# Nanobody substitutions against a Halopiger protein

The target is a halobacterial output domain-containing protein from Halopiger, possibly just one domain of it.

Target sequence: MEYEIDTDESASIAVVRALAAYTEARPEELDPLYNVIDPEALANLIDESKVAVRVEFEYCGYDVAIDAEKVYVDENVE

Starting nanobody, numbered sequentially rather than by an antibody scheme: QVQLQESGGGLVQAGESLRLSCAASGGTDSIKIMGWFRQAPGKEREFVASITRSGIILYAMDFVKGRFTISRDNSKNTLYLQMNSLKPEDTAVYYCAAGDAPFFRSRASSIDYWGQGTQVTVSS

Here is the predicted structure of the unmutated complex.
């Protein structure tokens, strides 16, 4: 599943929204993102990086990837 | 006190693969993140990829998917970089890096330890 990040949407908010949409859950039902990754550090890295980067981590039992344009959510393969 | 030792470099032809290893020893409990940088002749050292103890991975986009994969074995304190489909422009000295920060950046301010480097040379 791919979620397109809006131009004024922070990366950390986009991750939570992508997961909520993928799992058909409300955002407040998800495990807090800060338990997995510093949301402010993630947003700053994606929004402020001069070099384009991709971050990959596990969140809510799914494999999550994010770059400046999209959030990707896939089932954890292992 | 932390020491980083790279291995696995060498001379290969374009399209071949190499797997780099970096063994960490000494006071490794202080290490929260490990990663790879590379430096080609006449160029600045550039970030390639990093991985935290908890499994958060960061790639520079030029190396994302299909060619390079970072991983670590926490039980052996060993970092790996699998490099597939190598190109002559991948020729560089590859450095292992370690530190106590959530992310590495292209500059070294958050990096506490460096390896000596291992040469990767890709001929056409």
């Amino acid at each position: 599943m791919e979620y397109e990040i809006d131009t004024d949407e922070s990366a950390s908010i986009a991750v939570v929204r992508a997961l909520a949409a993928y799992t058909e859950a409300r955002p407040e039902e998800l495990d807090p993102l800060y338990n997995v990754i510093d949301p402010e550090a993630l947003a700053n890295l994606i929004d402020e990086s001069k070099v384009a980067v991709r971050v990959e981590f596990e969140y809510c039992g799914y494999d999550v990837a994010i770059d400046a344009e999209k959030v990707y959510v896939d089932e954890n393969v292992e | 006190q932390v020491q980083l030792q790279e291995s696995g470099g060498g001379l290969v032809q374009a399209g071949e693969s190499l797997r780099l290893s970096c063994a960490a020893s000494g006071g490794t409990d202080s290490i929260k993140i490990m990663g790879w940088f590379r430096q080609a002749p006449g160029k600045e050292r550039e970030f390639v990829a990093s991985i935290t103890r908890s499994g958060i991975i960061l790639y520079a986009m030029d190396f994302v998917k299909g060619r390079f994969t970072i991983s670590r074995d926490n039980s052996k304190n060993t970092l790996y970089l699998q490099m597939n489909s190598l190109k002559p422009e991948d020729t560089a000295v590859y450095y292992c890096a370690a530190g106590d920060a959530p992310f590495f950046r292209s500059r070294a301010s958050s990096i506490d330890y460096w390896g000596q480097g291992t040469q990767v040379t890709v001929s056409s």

Nothing here is measured: the structures are predicted, and every effect on binding is a computational judgement of the modelled interface.

## L58I

Suppose the nanobody's L58, in CDR2, becomes isoleucine. Is binding predicted to drop? No, it is predicted to rise, and this candidate becomes the current lead.

Both side chains rest against the target's helix residue L45 and strand residues V53 and V55. With the partners unchanged, shape may be the explanation: isoleucine branches closer to the backbone and tends to suit extended strands.

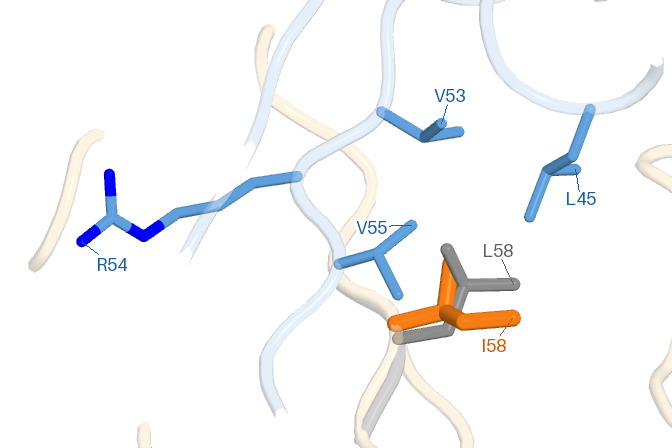
L58I near target L45, V53 and V55, with the old side chain in gray, the new one in orange and target residues in blue. Here and below, any dashes link polar atoms that lie close in one sampled model; some don't hold up in repeat predictions, and the text doesn't count them.

## K32Y and S106V

Would a candidate with K32Y in CDR1 and S106V in CDR3 bind more weakly than the current lead, or more strongly? More strongly, by prediction, so both substitutions are carried forward.

Position 32 stays clear of the target either way. S106 has no lasting contact, but valine reaches the target's loop residue V51, a plausible hydrophobic gain, though the two substitutions are not separated here. The nanobody's R107 also ends up near the target's K50, an awkward pairing of positive charges.

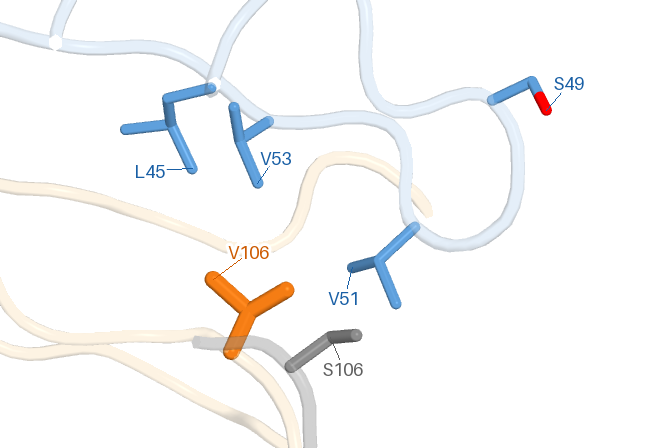
S106V with target L45, S49, V51 and V53.

## I56D and F103W

What do I56D in CDR2 and F103W in CDR3 do to affinity? They are predicted to lower it sharply, and the lead stays as it is.

In the lead, I56 lies against the target's I37 and F57, while F103 touches the target's helix at A41. The candidate has no reliably modelled binding position. Aspartate's charge would suit those greasy partners poorly, but the bulkier tryptophan could also contribute.

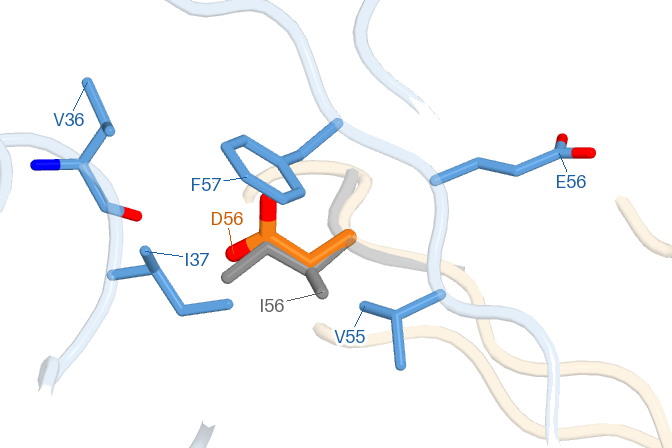
I56D laid onto the lead's pose, with target I37, V55 and F57.

## I56H and F103P

How should I56H with F103P affect complex formation? It is predicted to be strongly disfavoured, and the pair is dropped.

Again the nanobody cannot be placed with confidence. Histidine brings a polar ring toward the target's I37 and F57, while proline removes the aromatic group beside the target's A41 and constrains the CDR3 backbone. Either could be costly.

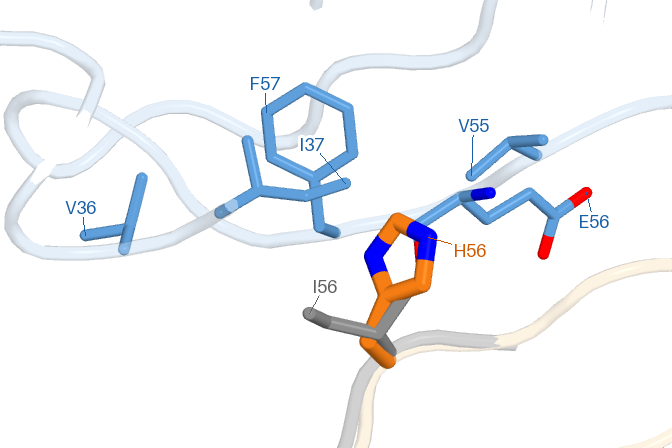
I56H superimposed on the lead's pose, near target I37 and F57.

## I56G and F103V

Would I56G and F103V tighten or loosen the grip on the target? The prediction is a much looser grip, so neither is kept.

No dependable complex emerges. Glycine leaves no side chain to cover the target's I37 and F57, and valine has less reach toward its A41. Lost hydrophobic surface is a reasonable guess at the cause.

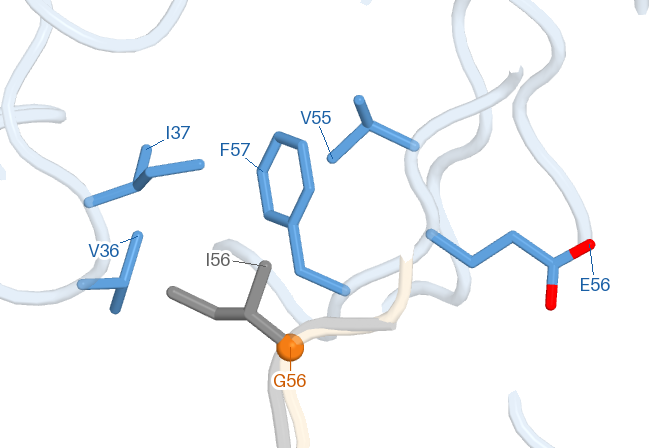
I56G overlaid on the lead's pose, beside target V36, I37 and F57.

## I56L and F103S

Assume I56L and F103S are introduced. Is binding predicted to fall? Yes, and the lead is unchanged.

Leucine keeps the contacts with target I37 and F57 and adds target V55. Serine loses touch with target A41, however, and the nanobody's V106 leaves target V51. The R107 charge pairing with target K50 also disappears. The drop is milder than with the earlier pairs at these positions, perhaps because 56 stays aliphatic and similar in size.

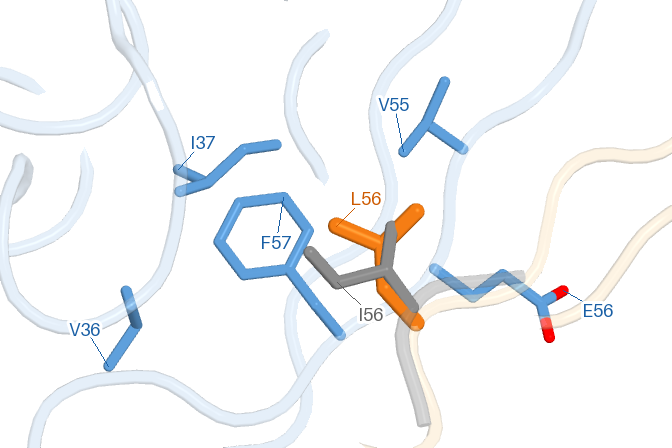
I56L among target I37, V55 and F57.

## Y59F

Would Y59F, in CDR2, bind more weakly or more strongly than the current lead? More weakly, according to the prediction, so tyrosine stays.

Both residues form a backbone hydrogen bond with the target's R54 and lie against its E56. The nanobody's R107 even moves away from target K50, which ought to help. The contacts don't explain the loss, although tyrosine's hydroxyl may suit these charged surroundings better than a bare ring.

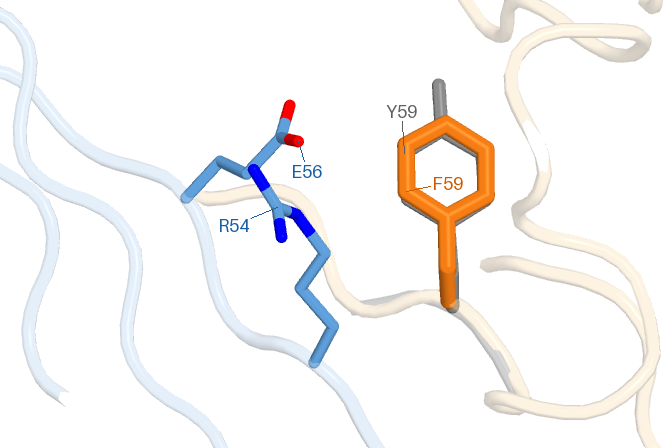
Y59F beside target R54 and E56.

## I58L

What does returning to leucine with I58L do to affinity? It lowers predicted affinity greatly, and isoleucine is retained.

I58 sits against the target's L45, V53 and V55, whereas the leucine candidate cannot be confidently positioned. The starting nanobody did engage these residues with leucine, so the size of the penalty seems to depend on the rest of the sequence. Both comparisons favour isoleucine.

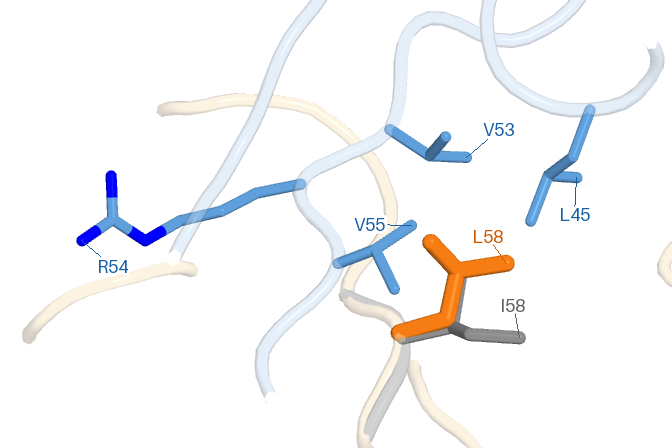
I58L laid onto the lead's pose, with target L45, V53 and V55.

## V106A

What is the outlook for complex formation with V106A in CDR3? It is predicted to be disfavoured, so valine remains.

Valine touches the target's V51, while alanine, like the original serine, makes no consistent contact. This lone substitution supports the idea that position 106 needs enough hydrophobic reach to meet the target's loop.

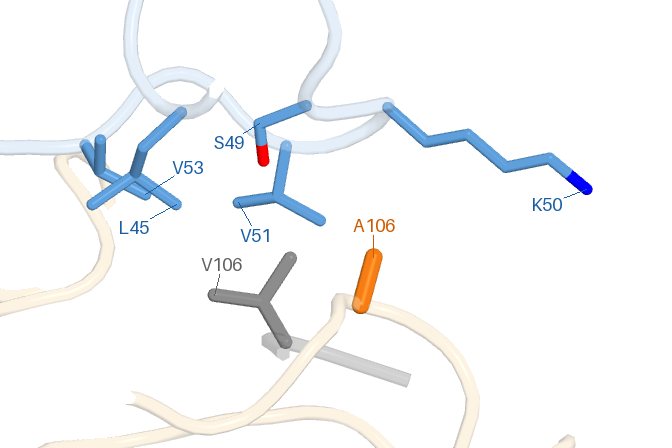
V106A near target L45, V51 and V53.

## Y59D and R107K

Would Y59D in CDR2 and R107K in CDR3 tighten the hold or loosen it? They are expected to loosen it considerably, and both are set aside.

Aspartate preserves the backbone bond to target R54, but swaps the ring lying against target E56 for a negative charge that probably repels it. Lysine at 107 stays away from target K50, yet the nanobody's V106 also loses target V51. The blame cannot be divided from this pair alone.

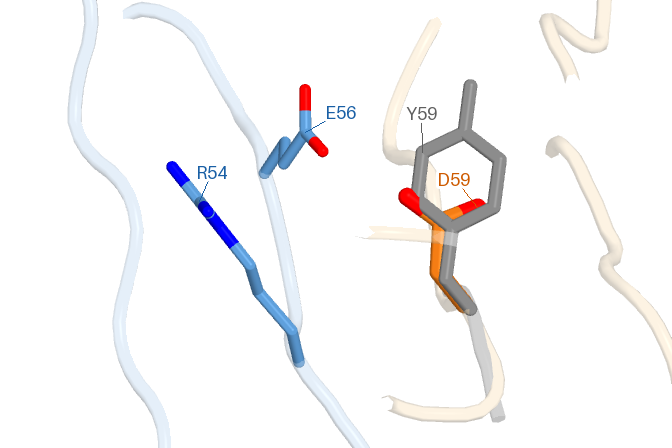
Y59D with target R54 and E56.

## I56Y and V106I

Suppose the lead takes I56Y and V106I. Is binding predicted to weaken? Yes, severely, so the lead stands.

The lead's I56 meets target I37 and F57, and its V106 meets target V51. With both enlarged, the modelled placement becomes unreliable. Crowding is plausible, especially from tyrosine's ring, but neither change is isolated.

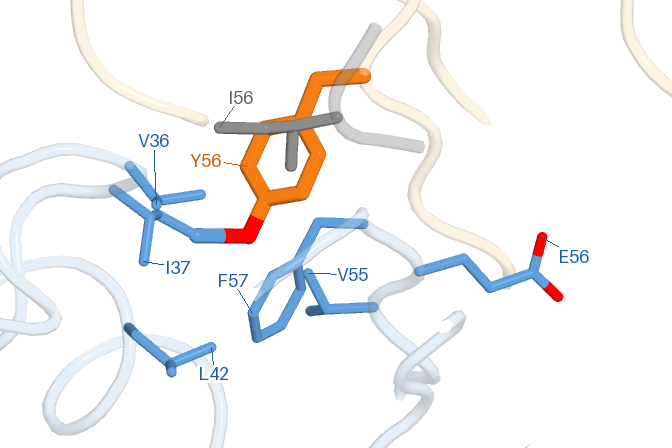
I56Y superimposed on the lead's pose, near target I37, L42 and F57.

## I57K and R107A

Would I57K in CDR2 with R107A in CDR3 bind more weakly or more strongly? More strongly, the prediction says, and this candidate becomes the current lead.

The nanobody's residue 57 keeps its backbone hydrogen bond with target E56. Lysine could complement that acidic neighbour, though no salt bridge is evident. Alanine at 107 makes no lasting contact and removes the positive charge near target K50. Either electrostatic change, or both, could account for the gain.

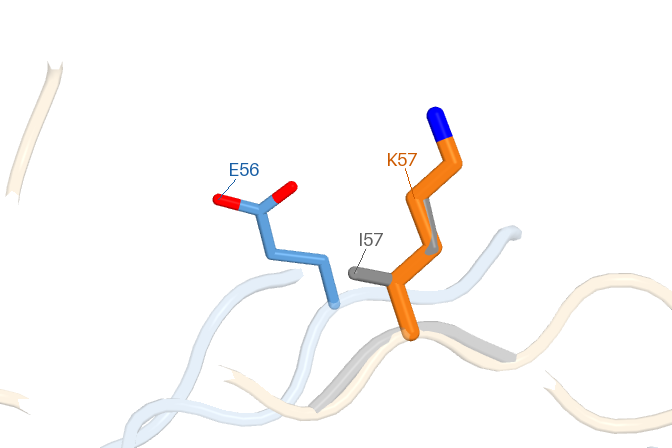
I57K next to target E56.

## I56W and I58L

What do I56W and I58L together do to affinity? Predicted affinity falls steeply, and neither is adopted.

Tryptophan still touches target I37 and F57 and adds V36. But leucine at 58 holds only target V53, giving up L45 and V55. CDR3 suffers too: F104 loses target I37 and A41, and V106 loses target L45. The large ring may prop the interface apart, although I58L was already very damaging alone in an earlier lead.

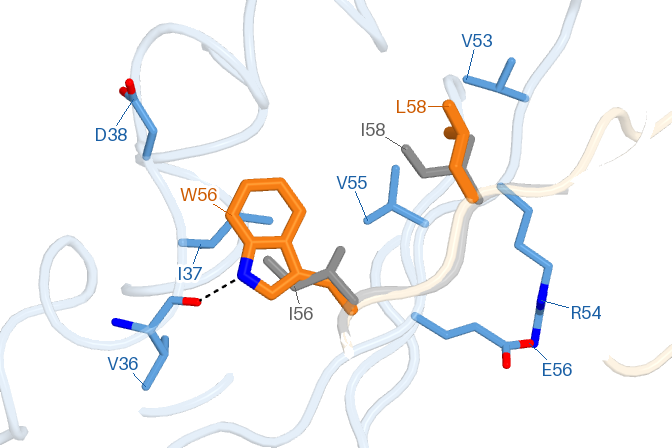
I56W and I58L with target V36, I37, V53 and V55.

## F104L

How should F104L, in CDR3, affect complex formation? It is predicted to leave it about the same, and the lead keeps phenylalanine.

Leucine meets the same target residues as the ring does: I37, A41 and L45. This patch appears to accept a sizeable hydrophobic side chain whether or not it is aromatic.

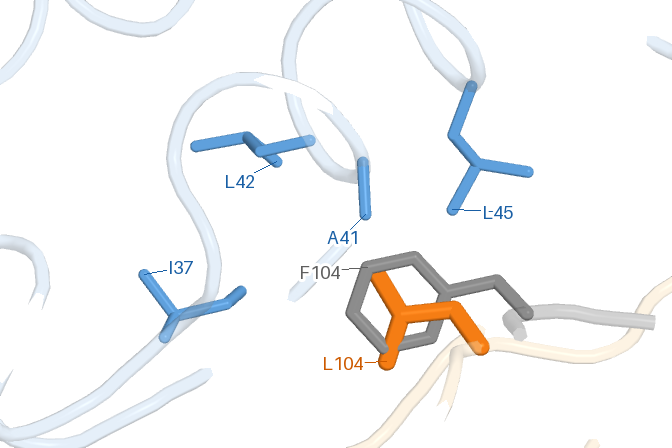
F104L against target I37, A41 and L45.

## G99L and S109E

Would G99L and S109E, both in CDR3, tighten or loosen the grip? Neither, by prediction, so they are not carried forward.

These positions have no sustained contact with the target before or after. The added bulk and charge presumably sit too far from the interface to matter much.

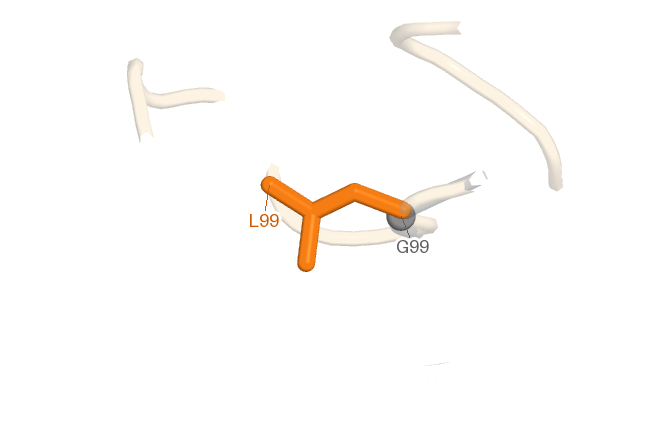
G99L, with no target residue close enough to be drawn.

## G99L and F104L

Assume G99L is combined with F104L. Is binding predicted to drop? No, it is predicted to stay roughly level, leaving the lead in place.

Position 99 remains out of contact. Leucine at 104 keeps target I37 and L45 but no longer touches A41, suggesting that this particular contact can be spared.

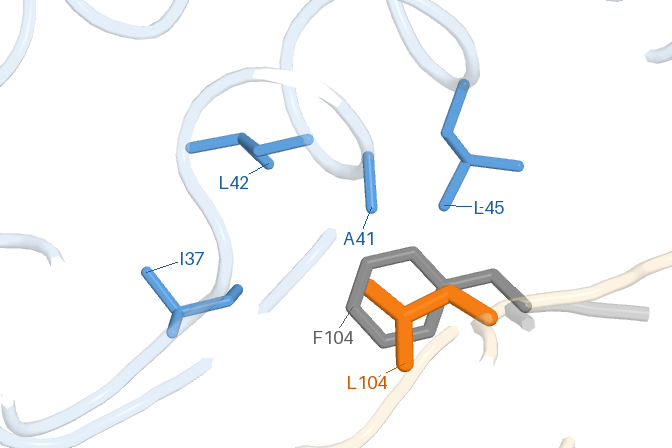
F104L with target I37, A41, L42 and L45.

## Y59D

Would Y59D alone bind more weakly than the current lead, or more strongly? More weakly, as modelled, so it is rejected.

The backbone bond to target R54 survives, but the ring's contact with target E56 gives way to two neighbouring negative charges. Repulsion is a likely contributor. Since neutral phenylalanine also fell short, charge is probably only part of the preference for tyrosine.

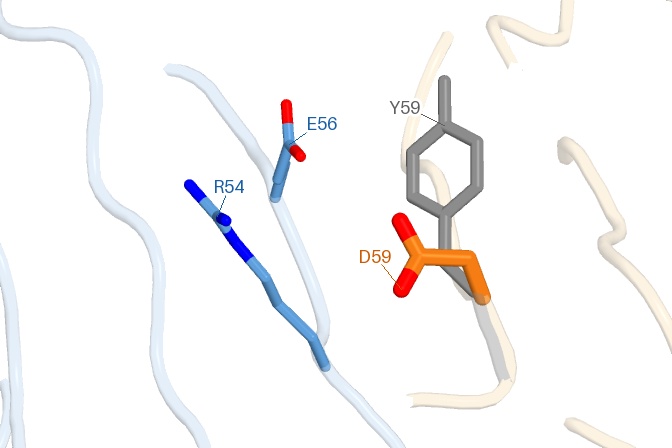
Y59D close to target R54 and E56.

## I56S and Y59D

What happens to affinity with I56S and Y59D? It is predicted to plunge, and the lead is retained.

This candidate has no trustworthy docked arrangement. Y59D alone costs less and leaves the complex recognisable, so the extra damage points to serine, probably too small and polar to replace isoleucine against target I37 and F57.

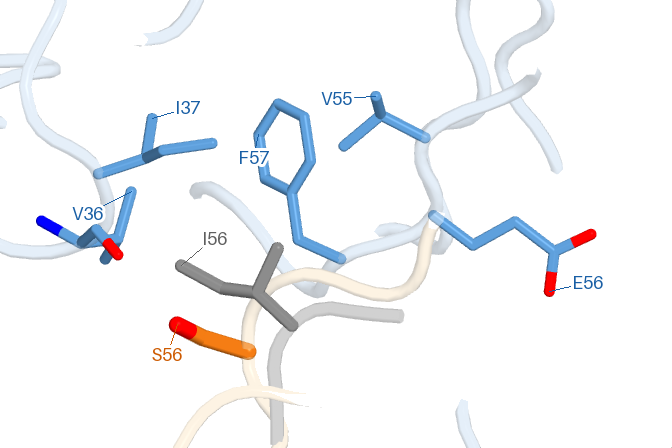
I56S overlaid on the lead's pose, near target I37 and F57.

## I56N and Y59K

What should I56N with Y59K mean for complex formation? It is predicted to be heavily disfavoured, so both are discarded.

The binding position is again uncertain. Asparagine would offer a polar amide to target I37 and F57. Lysine might attract target E56, but it removes the tyrosine ring and brings positive charge toward target R54. Their separate effects are unknown.

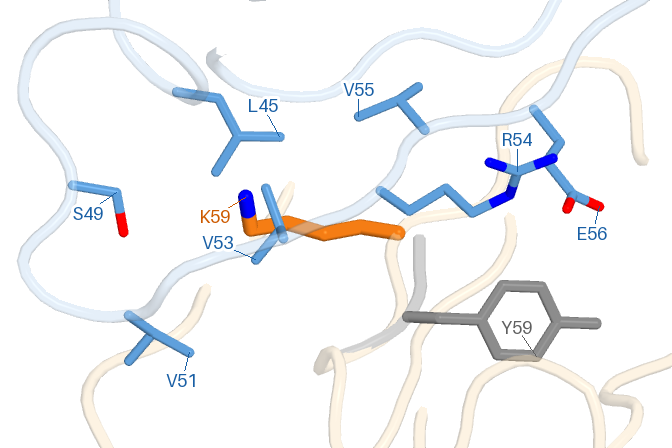
Y59K laid onto the lead's pose, with target R54, V55 and E56.

## The final design and what the target wants

The best candidate carries K32Y, I57K, I58, V106 and A107, the last three arising from L58I, S106V and R107A. It has a confidently modelled interface and is predicted to bind far better than the starting nanobody.

Final sequence: QVQLQESGGGLVQAGESLRLSCAASGGTDSIYIMGWFRQAPGKEREFVASITRSGIKIYAMDFVKGRFTISRDNSKNTLYLQMNSLKPEDTAVYYCAAGDAPFFRVAASSIDYWGQGTQVTVSS

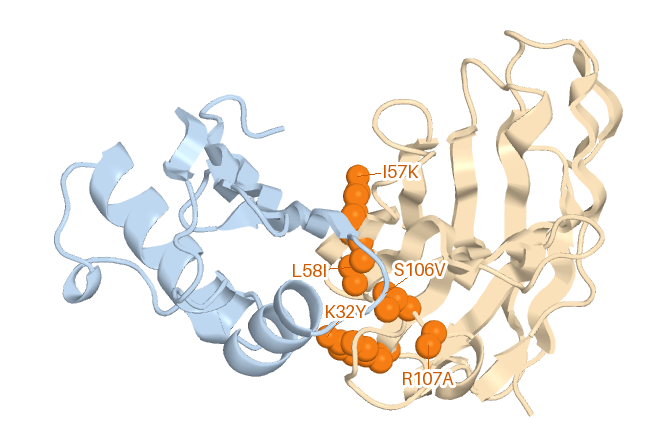
The whole final complex, with the target in pale blue, the nanobody in pale orange and side chains that differ from the start as orange spheres.

The predictions favour a nanobody that pairs with the target's strand while covering the hydrophobic surface beside it. Backbone hydrogen bonds join the nanobody's K57, Y59 and framework residue M61 to target E56, R54 and A52, respectively. M61, never varied, also lies against target A52, V53, R54 and D67.

In CDR2, they favour isoleucine at 56 against target I37 and F57, isoleucine at 58 against target L45, V53 and V55, and tyrosine at 59 beside target E56. In CDR3, phenylalanine or leucine at 104 covers target I37 and the nearby helix, while valine at 106 reaches target L45 and V51. Lysine at 57 and alanine at 107 are favoured as a pair.

The choices to avoid, on these predictions, are leucine at 58, aspartate or phenylalanine at 59, alanine at 106 and possibly a positive charge close to target K50. Tiny, polar, charged or aromatic residues at 56 also look risky, though that position was only ever changed alongside another.